Antibody variants against ribosomal protein L38E

The site on 50S ribosomal protein L38E from Thermoproteota posed a mixed chemical problem: a largely helical surface where leucine, valine and methionine side chains lay among lysines and acidic residues. An antibody Fv had to cover the hydrophobic parts while accommodating charges of both signs. All structures and binding outcomes here came from computation, not from experiment.

Target sequence: MPKEVKTVEEFLEAAKRASECRVKKSYVYVKTENGVEKRPILKVKARTRRYLYTLKFEDYEKGLEFAKQLKDMVAKGEVCGGNLVVLDKDVEQQLS

Starting Fv: VH: QVQLVESGGGSVQPGRSLRLSCEASGFTVSDYEMHWVRQPPGKGLEWVSSIRPDSTDTAYADSVKGRFTISRDNARNSLYLQMNSLRLEDTAFYYCAKGLDSSYYYFNLMGYWGQGTLVTVSS VL: QSVLTQPPSASGTPGQRVTISCSGSSSNSGFFFVYWYQQLPGTAPKLLIYRNDDRPSGVPDRFSGSRSGTSASLAISGLRSEDEADYYCAAKVLTSVIITVFGTGTKVTVL

The predicted pose of the binder on its target:
Amino acid sequence: MPKEVKTVEEFLEAAKRASECRVKKSYVYVKTENGVEKRPILKVKARTRRYLYTLKFEDYEKGLEFAKQLKDMVAKGEVCGGNLVVLDKDVEQQLS
Amino acid sequence: QVQLVESGGGSVQPGRSLRLSCEASGFTVSDYEMHWVRQPPGKGLEWVSSIRPDSTDTAYADSVKGRFTISRDNARNSLYLQMNSLRLEDTAFYYCAKGLDSSYYYFNLMGYWGQGTLVTVSS
Amino acid sequence: QSVLTQPPSASGTPGQRVTISCSGSSSNSGFFFVYWYQQLPGTAPKLLIYRNDDRPSGVPDRFSGSRSGTSASLAISGLRSEDEADYYCAAKVLTSVIITVFGTGTKVTVL
Repeated sequence: MPKEVKTVEEFLEAAKRASECRVKKSYVYVKTENGVEKRPILKVKARTRRYLYTLKFEDYEKGLEFAKQLKDMVAKGEVCGGNLVVLDKDVEQQLS
Repeated sequence: QVQLVESGGGSVQPGRSLRLSCEASGFTVSDYEMHWVRQPPGKGLEWVSSIRPDSTDTAYADSVKGRFTISRDNARNSLYLQMNSLRLEDTAFYYCAKGLDSSYYYFNLMGYWGQGTLVTVSS
Repeated sequence: QSVLTQPPSASGTPGQRVTISCSGSSSNSGFFFVYWYQQLPGTAPKLLIYRNDDRPSGVPDRFSGSRSGTSASLAISGLRSEDEADYYCAAKVLTSVIITVFGTGTKVTVL
């Protein structure tokens, strides 16, 4: 079941228990004075048995900064069962 | 070359205030998580406070929360610790420390340390 | 309050290997990336190991770190008299917020 968390702390608690984490680029549409703009956001997800915990970064660049740290934590076996899936090719390049 | 120089230590009575300063060189203070760490004479290290790179987020040890305030001045490239309502147990060497990496404060700890300044609280 | 527990002392003769443990007092799953610091008498702490097992430039390779499950360890191989110092682990600890915690400290004596 999807479950949104609101803070990095809540996400990291879930990630400690997770078997896998995922990074996914998404978009929101924002109404501006010149019409509707499409704005990228970044989601990080932690797969536990019961829930897919999701933290949303509305500031895409801050999301990337966190995702780089998450990748390092996963590589060192600290979280996510050592498993990270980056679901977008352009995000994967930005994390390299 | 990274350098951190603490000042403002001294002897004060309980209930008084002191302001510690840490002048940094060789890096831009606003780019790093910055820390205050204390050590009572002859005892172990105790984390006091941290400030995140964009200075909107601060954290404090429970023992100092509400009494101490961490801040920085980007124009002077300096870190401060305002210490109010001082207690006997606040007697310690106070170290300023720079985080290891410029952007990852959740997972960064002290990379470089100053030499410390002594605060003595006694009646 | 969260505490990282270390043995209060460790000793060895020159050339020996000494290890120092670092563990949380309750939920050890709540701390991240262990750092190790050396404090020589009368000096400020110096970084030895960061992020569990990485060594900064200028630190001899006879210092190494490891992380296994809920604990961490610093090893000093080829013990030398200049290694006589206090050693501290530190980590970010997950509570309702992320805070920093130092270990209780270990005095290493070279016999």

Residues were numbered sequentially along each chain. Each variant was built on and compared with the baseline, the best design up to that point.

Variant 1. Heavy-chain Asp54His and Tyr106Ser were combined with light-chain Phe32Tyr and Arg51Phe. Asp54 had grazed target Lys62, Tyr106 had rested on target Val8, Phe32 had covered target Leu12, Lys16 and Met73, and Arg51 had brushed target Asp72 and Lys76. The set was a large predicted loss for binding. No reliable pose emerged. Removing one ring and adding a hydroxyl to another may have disturbed the hydrophobic contacts.

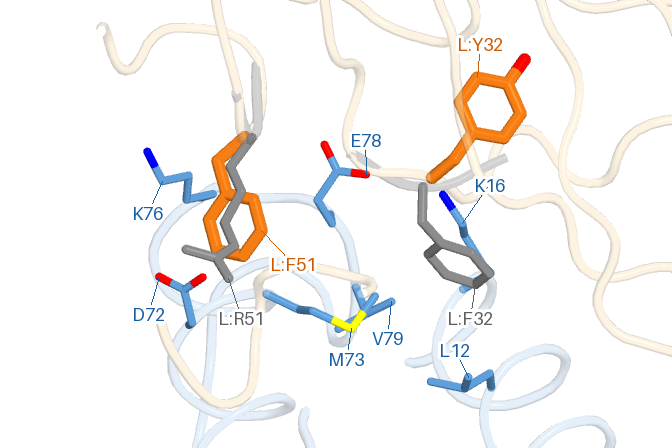
Light-chain Phe32Tyr and Arg51Phe with target Leu12, Met73 and Lys76, showing old side chains in gray, new ones in orange and target residues in blue. Each close-up shows one of several predicted models, with close polar atoms joined by dashes; the text goes by what most predictions agree on, which may be fewer bonds.

Variant 2. Heavy-chain Asp54Ala and Tyr106Arg again replaced the neighbors of target Lys62 and Val8. They accompanied light-chain Phe33Tyr, where phenylalanine had lain against target Asp72, Met73, Lys76 and Glu78, with a backbone hydrogen bond to Glu78. Predicted affinity trailed the baseline by far. The complex could not be placed with confidence. Arginine was plausibly a poor partner for valine, though its effect was not isolated.

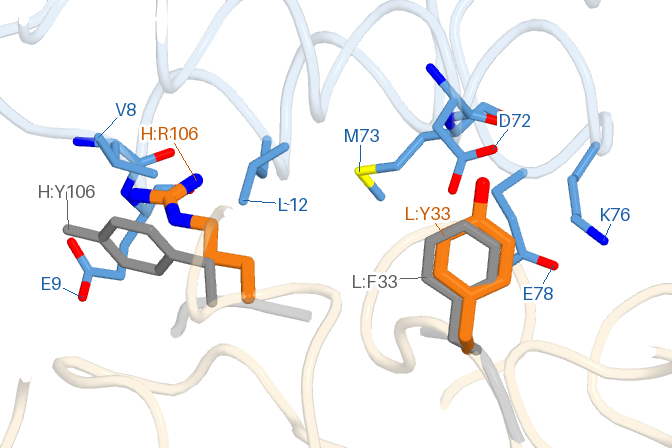
Light-chain Phe33Tyr and heavy-chain Tyr106Arg with target Val8, Asp72 and Met73.

Variant 3. The changes were heavy-chain Asp54Asn, Tyr104Pro and Tyr106Met, with light-chain Leu94Ile. The heavy-chain originals had met target Lys62, Gln69 and Val8, respectively, and Leu94 had spanned target Glu9, Leu12 and Glu13. This binder was expected to bind much more weakly than the baseline. Its pose was uncertain. Two rings had left CDR-H3, and proline may also have bent that loop.

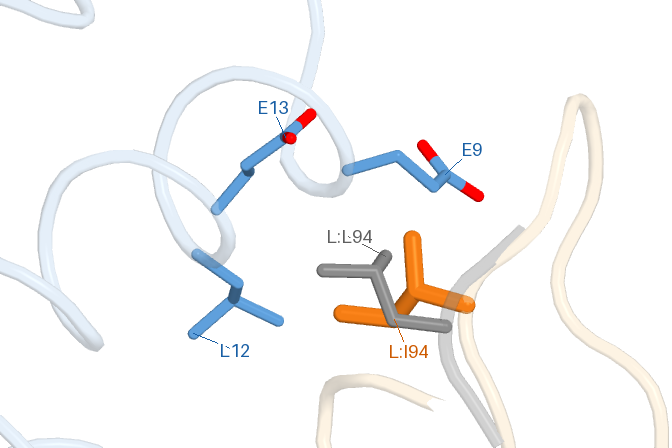
Light-chain Leu94Ile with target Glu9, Leu12 and Glu13.

Variant 4. Light-chain Phe33Tyr was made alone, on the CDR-L1 ring that had contacted target Asp72, Met73, Lys76 and Glu78. The change hurt modelled binding severely. No dependable pose remained to explain why. Burying a hydroxyl is costly unless it finds a partner, and these surroundings may not have let it reach one.

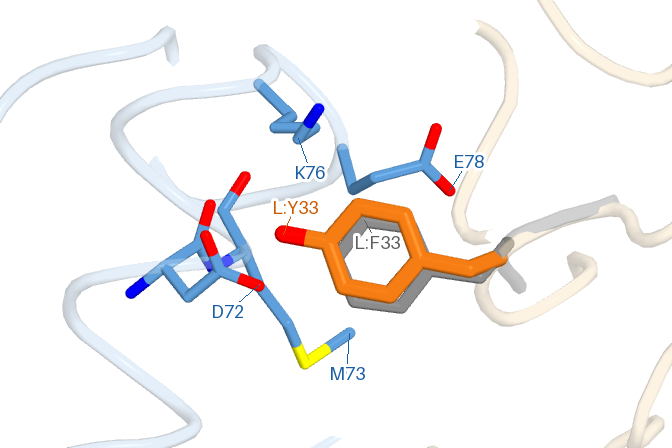
Light-chain Phe33Tyr with target Asp72, Met73, Lys76 and Glu78.

Variant 5. The light chain received Phe32Leu, Asn52Ser, Leu94Phe and Val97Ile. Phe32 and Leu94 had shared target Leu12, Asn52 had hydrogen-bonded to target Glu78, and Val97 had skimmed target Glu9. Together they were a large computed loss for binding. The docking was unresolved. Exchanging large and small hydrophobes may have spoiled the fit, and serine may have been too short to reach Glu78.

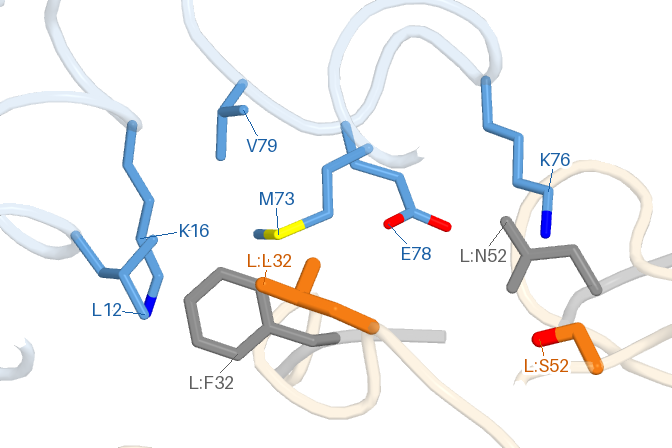
Light-chain Phe32Leu and Asn52Ser with target Leu12, Met73 and Glu78.

Variant 6. Heavy-chain Phe107Thr joined light-chain Phe32Arg, Phe33His and Ile98Arg. Phe107 had sat on target Leu12, Gln69 and Met73, both light-chain rings had also touched that methionine, and Ile98 had leaned on target Glu9. Expected affinity fell far below the baseline. No convincing complex formed, probably because polar groups had replaced so much hydrophobic cover.

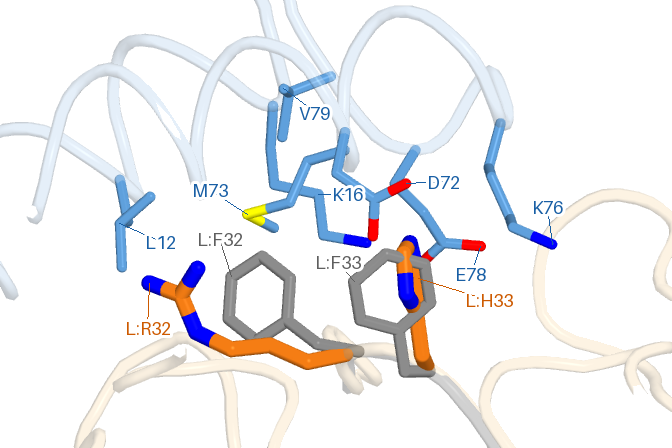
Light-chain Phe33His and Phe32Arg with target Leu12, Lys16 and Met73.

Variant 7. Heavy-chain Phe107Tyr and light-chain Phe32Ile altered the rings over target Leu12 and Met73, while light-chain Asp54Asn replaced an acid salt-bridged to target Lys76. This binder was predicted to bind far more weakly. Its placement was unreliable. Reshaped packing, the lost charge or both could have been responsible.

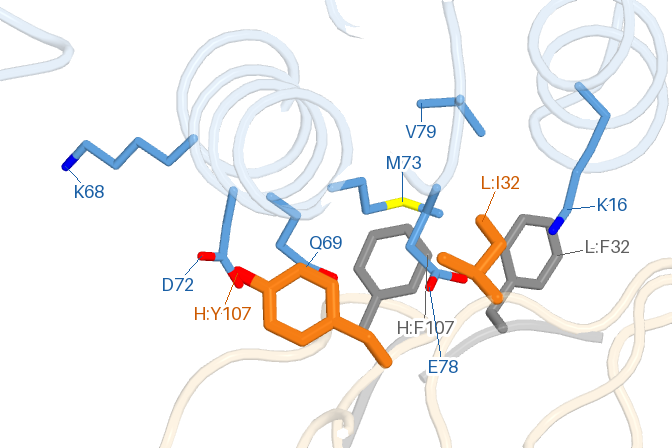
Light-chain Phe32Ile and heavy-chain Phe107Tyr with target Gln69, Asp72 and Met73.

Variant 8. Light-chain Ser96Gly trimmed a CDR-L3 residue that had only brushed target Glu9. The change was about neutral for predicted binding and was not kept. Glycine made faint contact with target Glu9 and Glu13, suggesting that the serine side chain had contributed little.

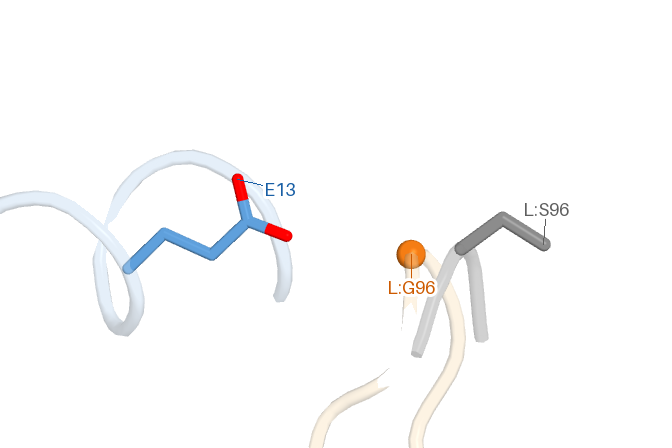
Light-chain Ser96Gly with target Glu13.

Variant 9. Heavy-chain Phe107Tyr and light-chain Phe32Ile, over target Leu12 and Met73, were now combined with heavy-chain Asp54Gly at the fringe near target Lys62. The trio was a large loss for modelled binding. Again no pose was trustworthy. Light-chain Asp54 was intact this time, so suspicion fell on the two ring changes shared with variant 7.

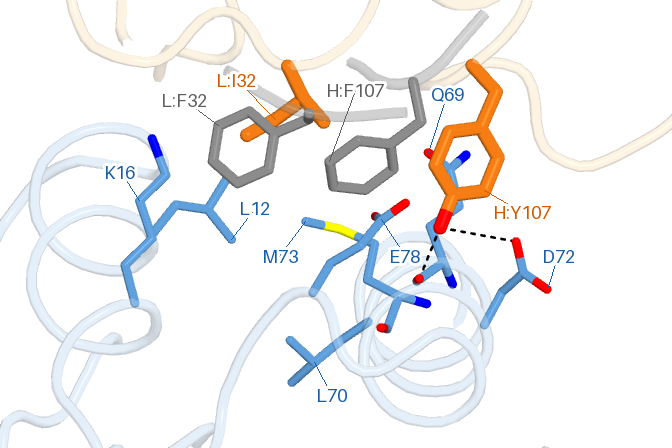
Heavy-chain Phe107Tyr and light-chain Phe32Ile with target Leu12, Gln69 and Met73.

Variant 10. Heavy-chain Tyr104Leu came with light-chain Ser29Asn, Arg51Lys and Asp54Ser. Tyr104 had rested on target Gln69, Ser29 had grazed target Lys16, Arg51 had lain near target Asp72 and Lys76, and Asp54 had paired with that lysine. Computed affinity lagged far behind the baseline. No binding mode stood out. Losing both a ring and a salt bridge was a possible cause.

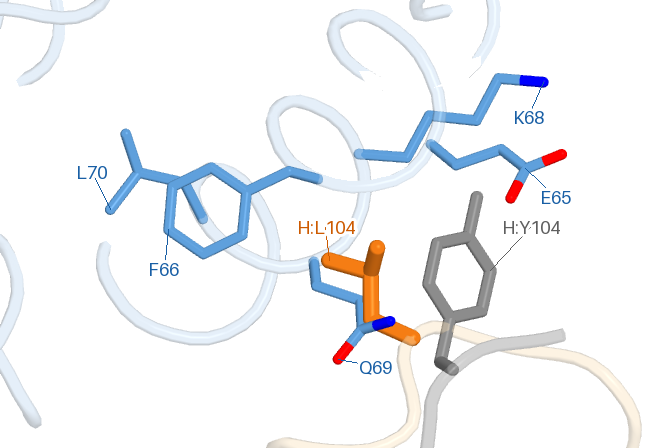
Heavy-chain Tyr104Leu with target Glu65, Lys68 and Gln69.

Variant 11. Heavy-chain Tyr105Trp was combined with light-chain Phe31Thr, Phe33Tyr and Ser96Gly. Tyr105 and Ser96 had lightly touched target Gln69 and Glu9, respectively, Phe31 had made a backbone hydrogen bond to target Lys16, and Phe33 had lain on target Met73 and its neighbors. This binder was predicted to bind more strongly and became the baseline.

Trp105 packed against target Gln69 and Asp72. Thr31 kept the backbone bond, which needed no ring. Tyr33 lost its backbone bond to target Glu78 but hydrogen-bonded to target Asp72 and the Met73 backbone. Heavy-chain Tyr104 traded packing on target Gln69 for a backbone hydrogen bond. Since Phe33Tyr alone had fared badly, its companions may have let the hydroxyl reach partners, but none could be credited individually.

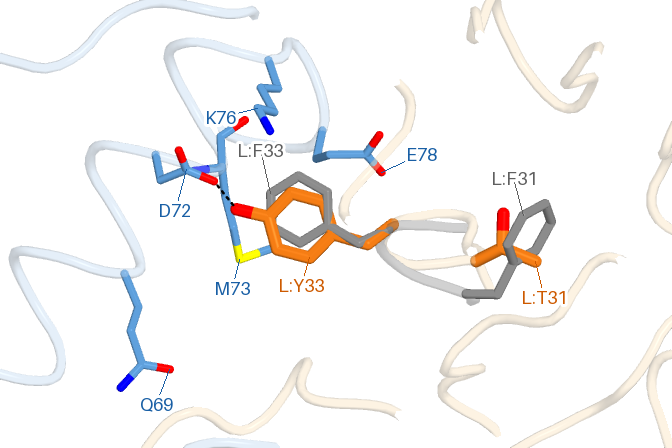
Light-chain Phe33Tyr and Phe31Thr with target Asp72, Met73 and Glu78.

Variant 12. Heavy-chain Tyr104Lys and Tyr106Gln accompanied light-chain Arg51Phe and Ile98Val. In the new baseline, Tyr104 had covered target Lys62 and Glu65, Tyr106 had covered target Val8 and Phe66, and both had made backbone hydrogen bonds to target Gln69. Arg51 had a backbone bond to target Lys76, and Ile98 had touched target Glu9. The changes hurt predicted binding badly. The pose became indeterminate, perhaps because flexible polar side chains could not replace the rings' broad surfaces.

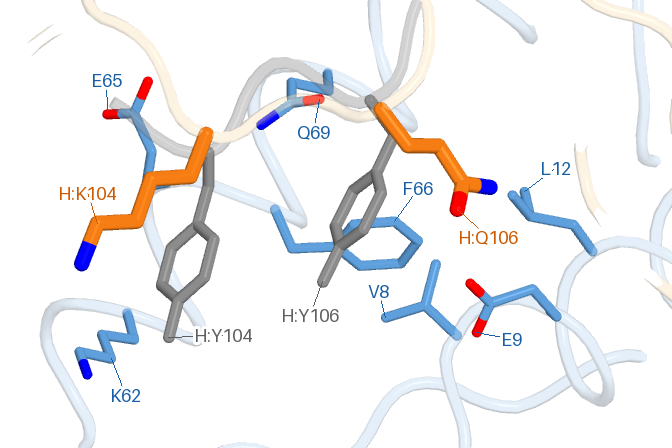
Heavy-chain Tyr106Gln and Tyr104Lys with target Val8, Lys62 and Phe66.

Variant 13. Light-chain Lys92Asp reversed a CDR-L3 charge that had made no lasting target contact. It was a predicted gain for binding and was carried forward. Asp92 made no lasting contact either. Light-chain Tyr33 lost its packing on target Lys76 and Glu78, and heavy-chain Tyr104 lost its bond to target Gln69. The contacts did not explain the gain; loop shape or longer-range electrostatics may have mattered.

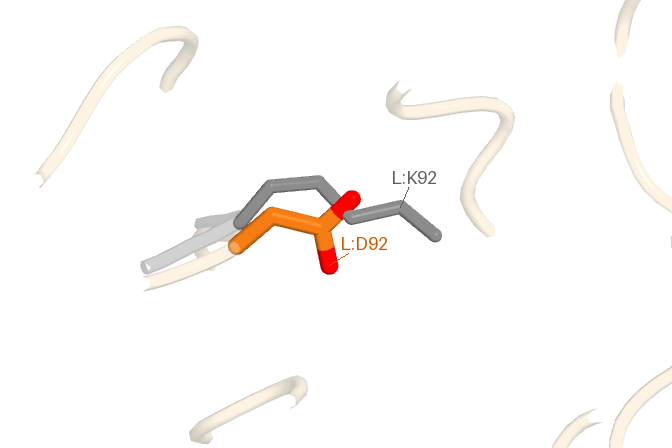
Light-chain Lys92Asp, with no target residue close enough to draw.

Variant 14. Heavy-chain Ser55Gly altered a CDR-H2 residue without a steady target partner. Modelled affinity roughly equalled that of the baseline, which stayed in place. Glycine also found no partner, consistent with a position outside the interface.

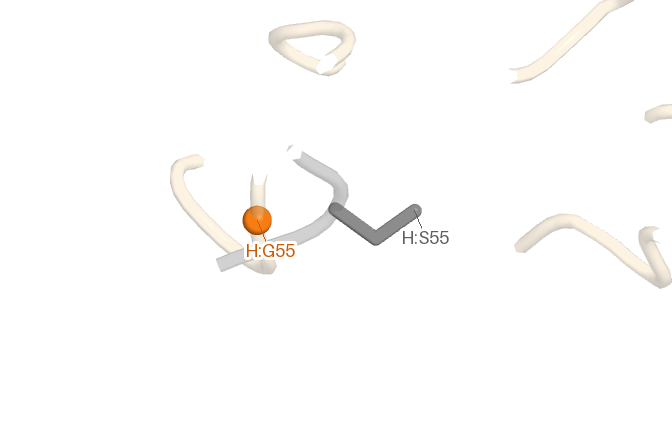
Heavy-chain Ser55Gly, with no target residue in drawing range.

Variant 15. Heavy-chain Tyr104Lys joined light-chain Gly30Phe, Asn52Trp and Leu94Ile. Tyr104 had packed against target Lys62 and Glu65, Gly30 had skimmed target Lys16, Asn52 had bonded to target Glu78, and Leu94 had covered target Glu9, Leu12 and Glu13. This binder was expected to bind much more weakly. No credible pose was found. Two bulky rings at small sites may have crowded the interface.

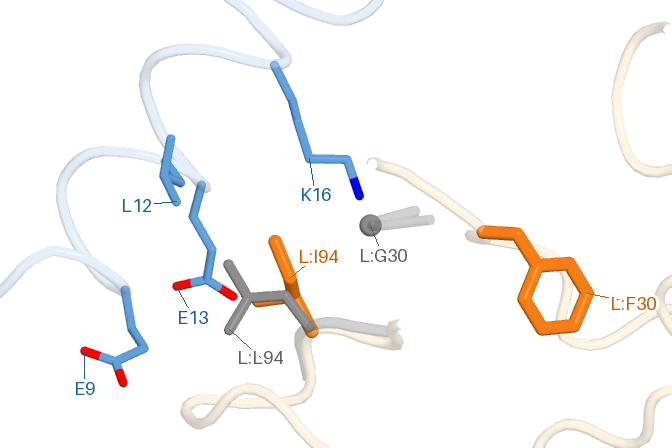
Light-chain Leu94Ile and Gly30Phe with target Leu12, Glu13 and Lys16.

Variant 16. Heavy-chain Glu33Ser, Ser55Gly and Leu109Asp replaced three residues that had lacked steady target contacts. The changes helped predicted binding and set a new baseline.

The new residues also stayed off the target, but other heavy-chain contacts shifted. Asp54 gained a salt bridge to target Lys62, and Tyr104 moved from that lysine onto target Lys68 and Gln69. Trp105 lost its packing on target Gln69, and Tyr106 lost its backbone bond there. The loops had presumably resettled. Ser55Gly had been neutral alone, which pointed to the other changes or the combination.

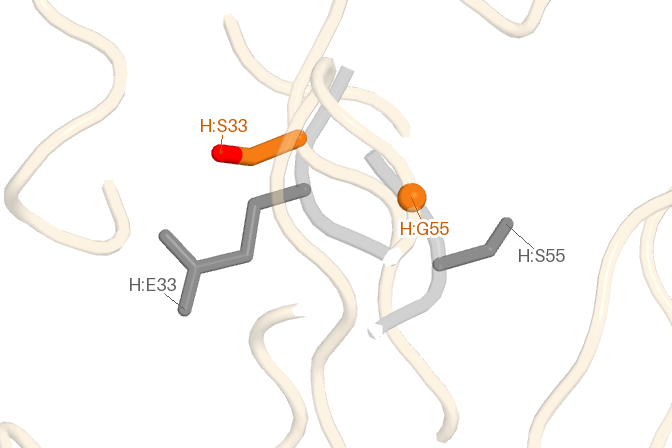
Heavy-chain Glu33Ser and Ser55Gly, with no target residue near enough to show.

Variant 17. Heavy-chain Phe107Ser was made with light-chain Phe32Ile and Ile98Leu. Phe107 had covered target Leu12, Gln69 and Met73, Phe32 had covered target Leu12, Lys16, Met73 and Val79, and Ile98 had grazed target Glu9 and Leu12. The set was a large computed loss for binding.

Ser107 and Leu98 held no steady contacts, and Ile32 only brushed the target. Heavy-chain Asp54 lost its salt bridge, and heavy-chain Trp105 took over target Lys68 and Gln69 from Tyr104. The smaller side chains probably left the hydrophobic patch underfilled.

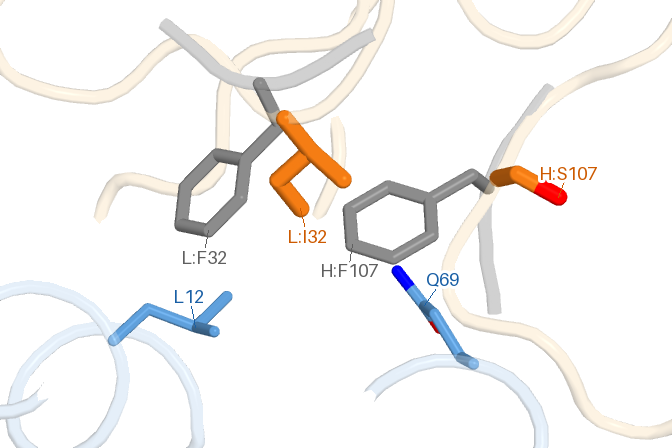
Light-chain Phe32Ile and heavy-chain Phe107Ser with target Leu12 and Gln69.

Variant 16 was the best overall, with a confidently modelled interface and predicted binding far above the start. It carried heavy-chain Glu33Ser, Ser55Gly, Tyr105Trp and Leu109Asp, and light-chain Phe31Thr, Phe33Tyr, Lys92Asp and Ser96Gly.

Final Fv: VH: QVQLVESGGGSVQPGRSLRLSCEASGFTVSDYSMHWVRQPPGKGLEWVSSIRPDGTDTAYADSVKGRFTISRDNARNSLYLQMNSLRLEDTAFYYCAKGLDSSYWYFNDMGYWGQGTLVTVSS VL: QSVLTQPPSASGTPGQRVTISCSGSSSNSGTFYVYWYQQLPGTAPKLLIYRNDDRPSGVPDRFSGSRSGTSASLAISGLRSEDEADYYCAADVLTGVIITVFGTGTKVTVL

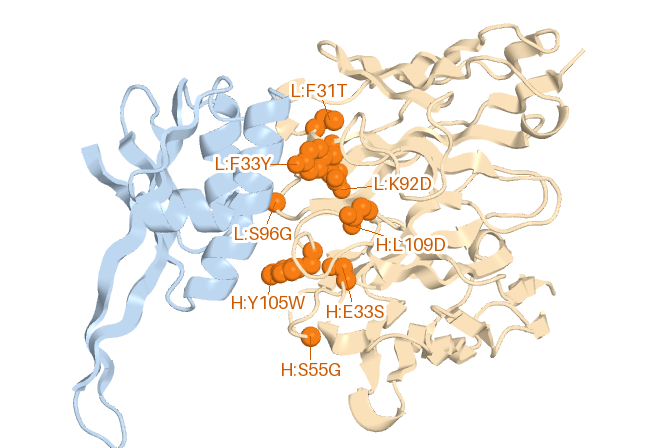
The final complex, with the target in pale blue, the binder in pale orange and side chains differing from the start as orange spheres.

The predictions favored a hydrophobic center over target Leu12 and Met73, built from phenylalanines at heavy-chain 107 and light-chain 32 and flanked by light-chain Leu94. They also favored aromatics at heavy-chain 104 to 106, along target Val8, Glu65, Phe66, Lys68 and Gln69. Light-chain Tyr33 suited target Asp72 and Met73, but only in the company of other changes.

Around the rim, the favored design matched charges: light-chain Asp53 and Asp54 with target Lys76, light-chain Arg67 and the neutral donor Asn52 with target Glu78, heavy-chain Asp54 with target Lys62, and heavy-chain Arg52 with target Glu9. Positions without direct contact were also worth varying. The changes to avoid, judged mostly from groups, were shrinking the central rings, making them polar, stripping aromatics from CDR-H3 and removing the rim's polar partners.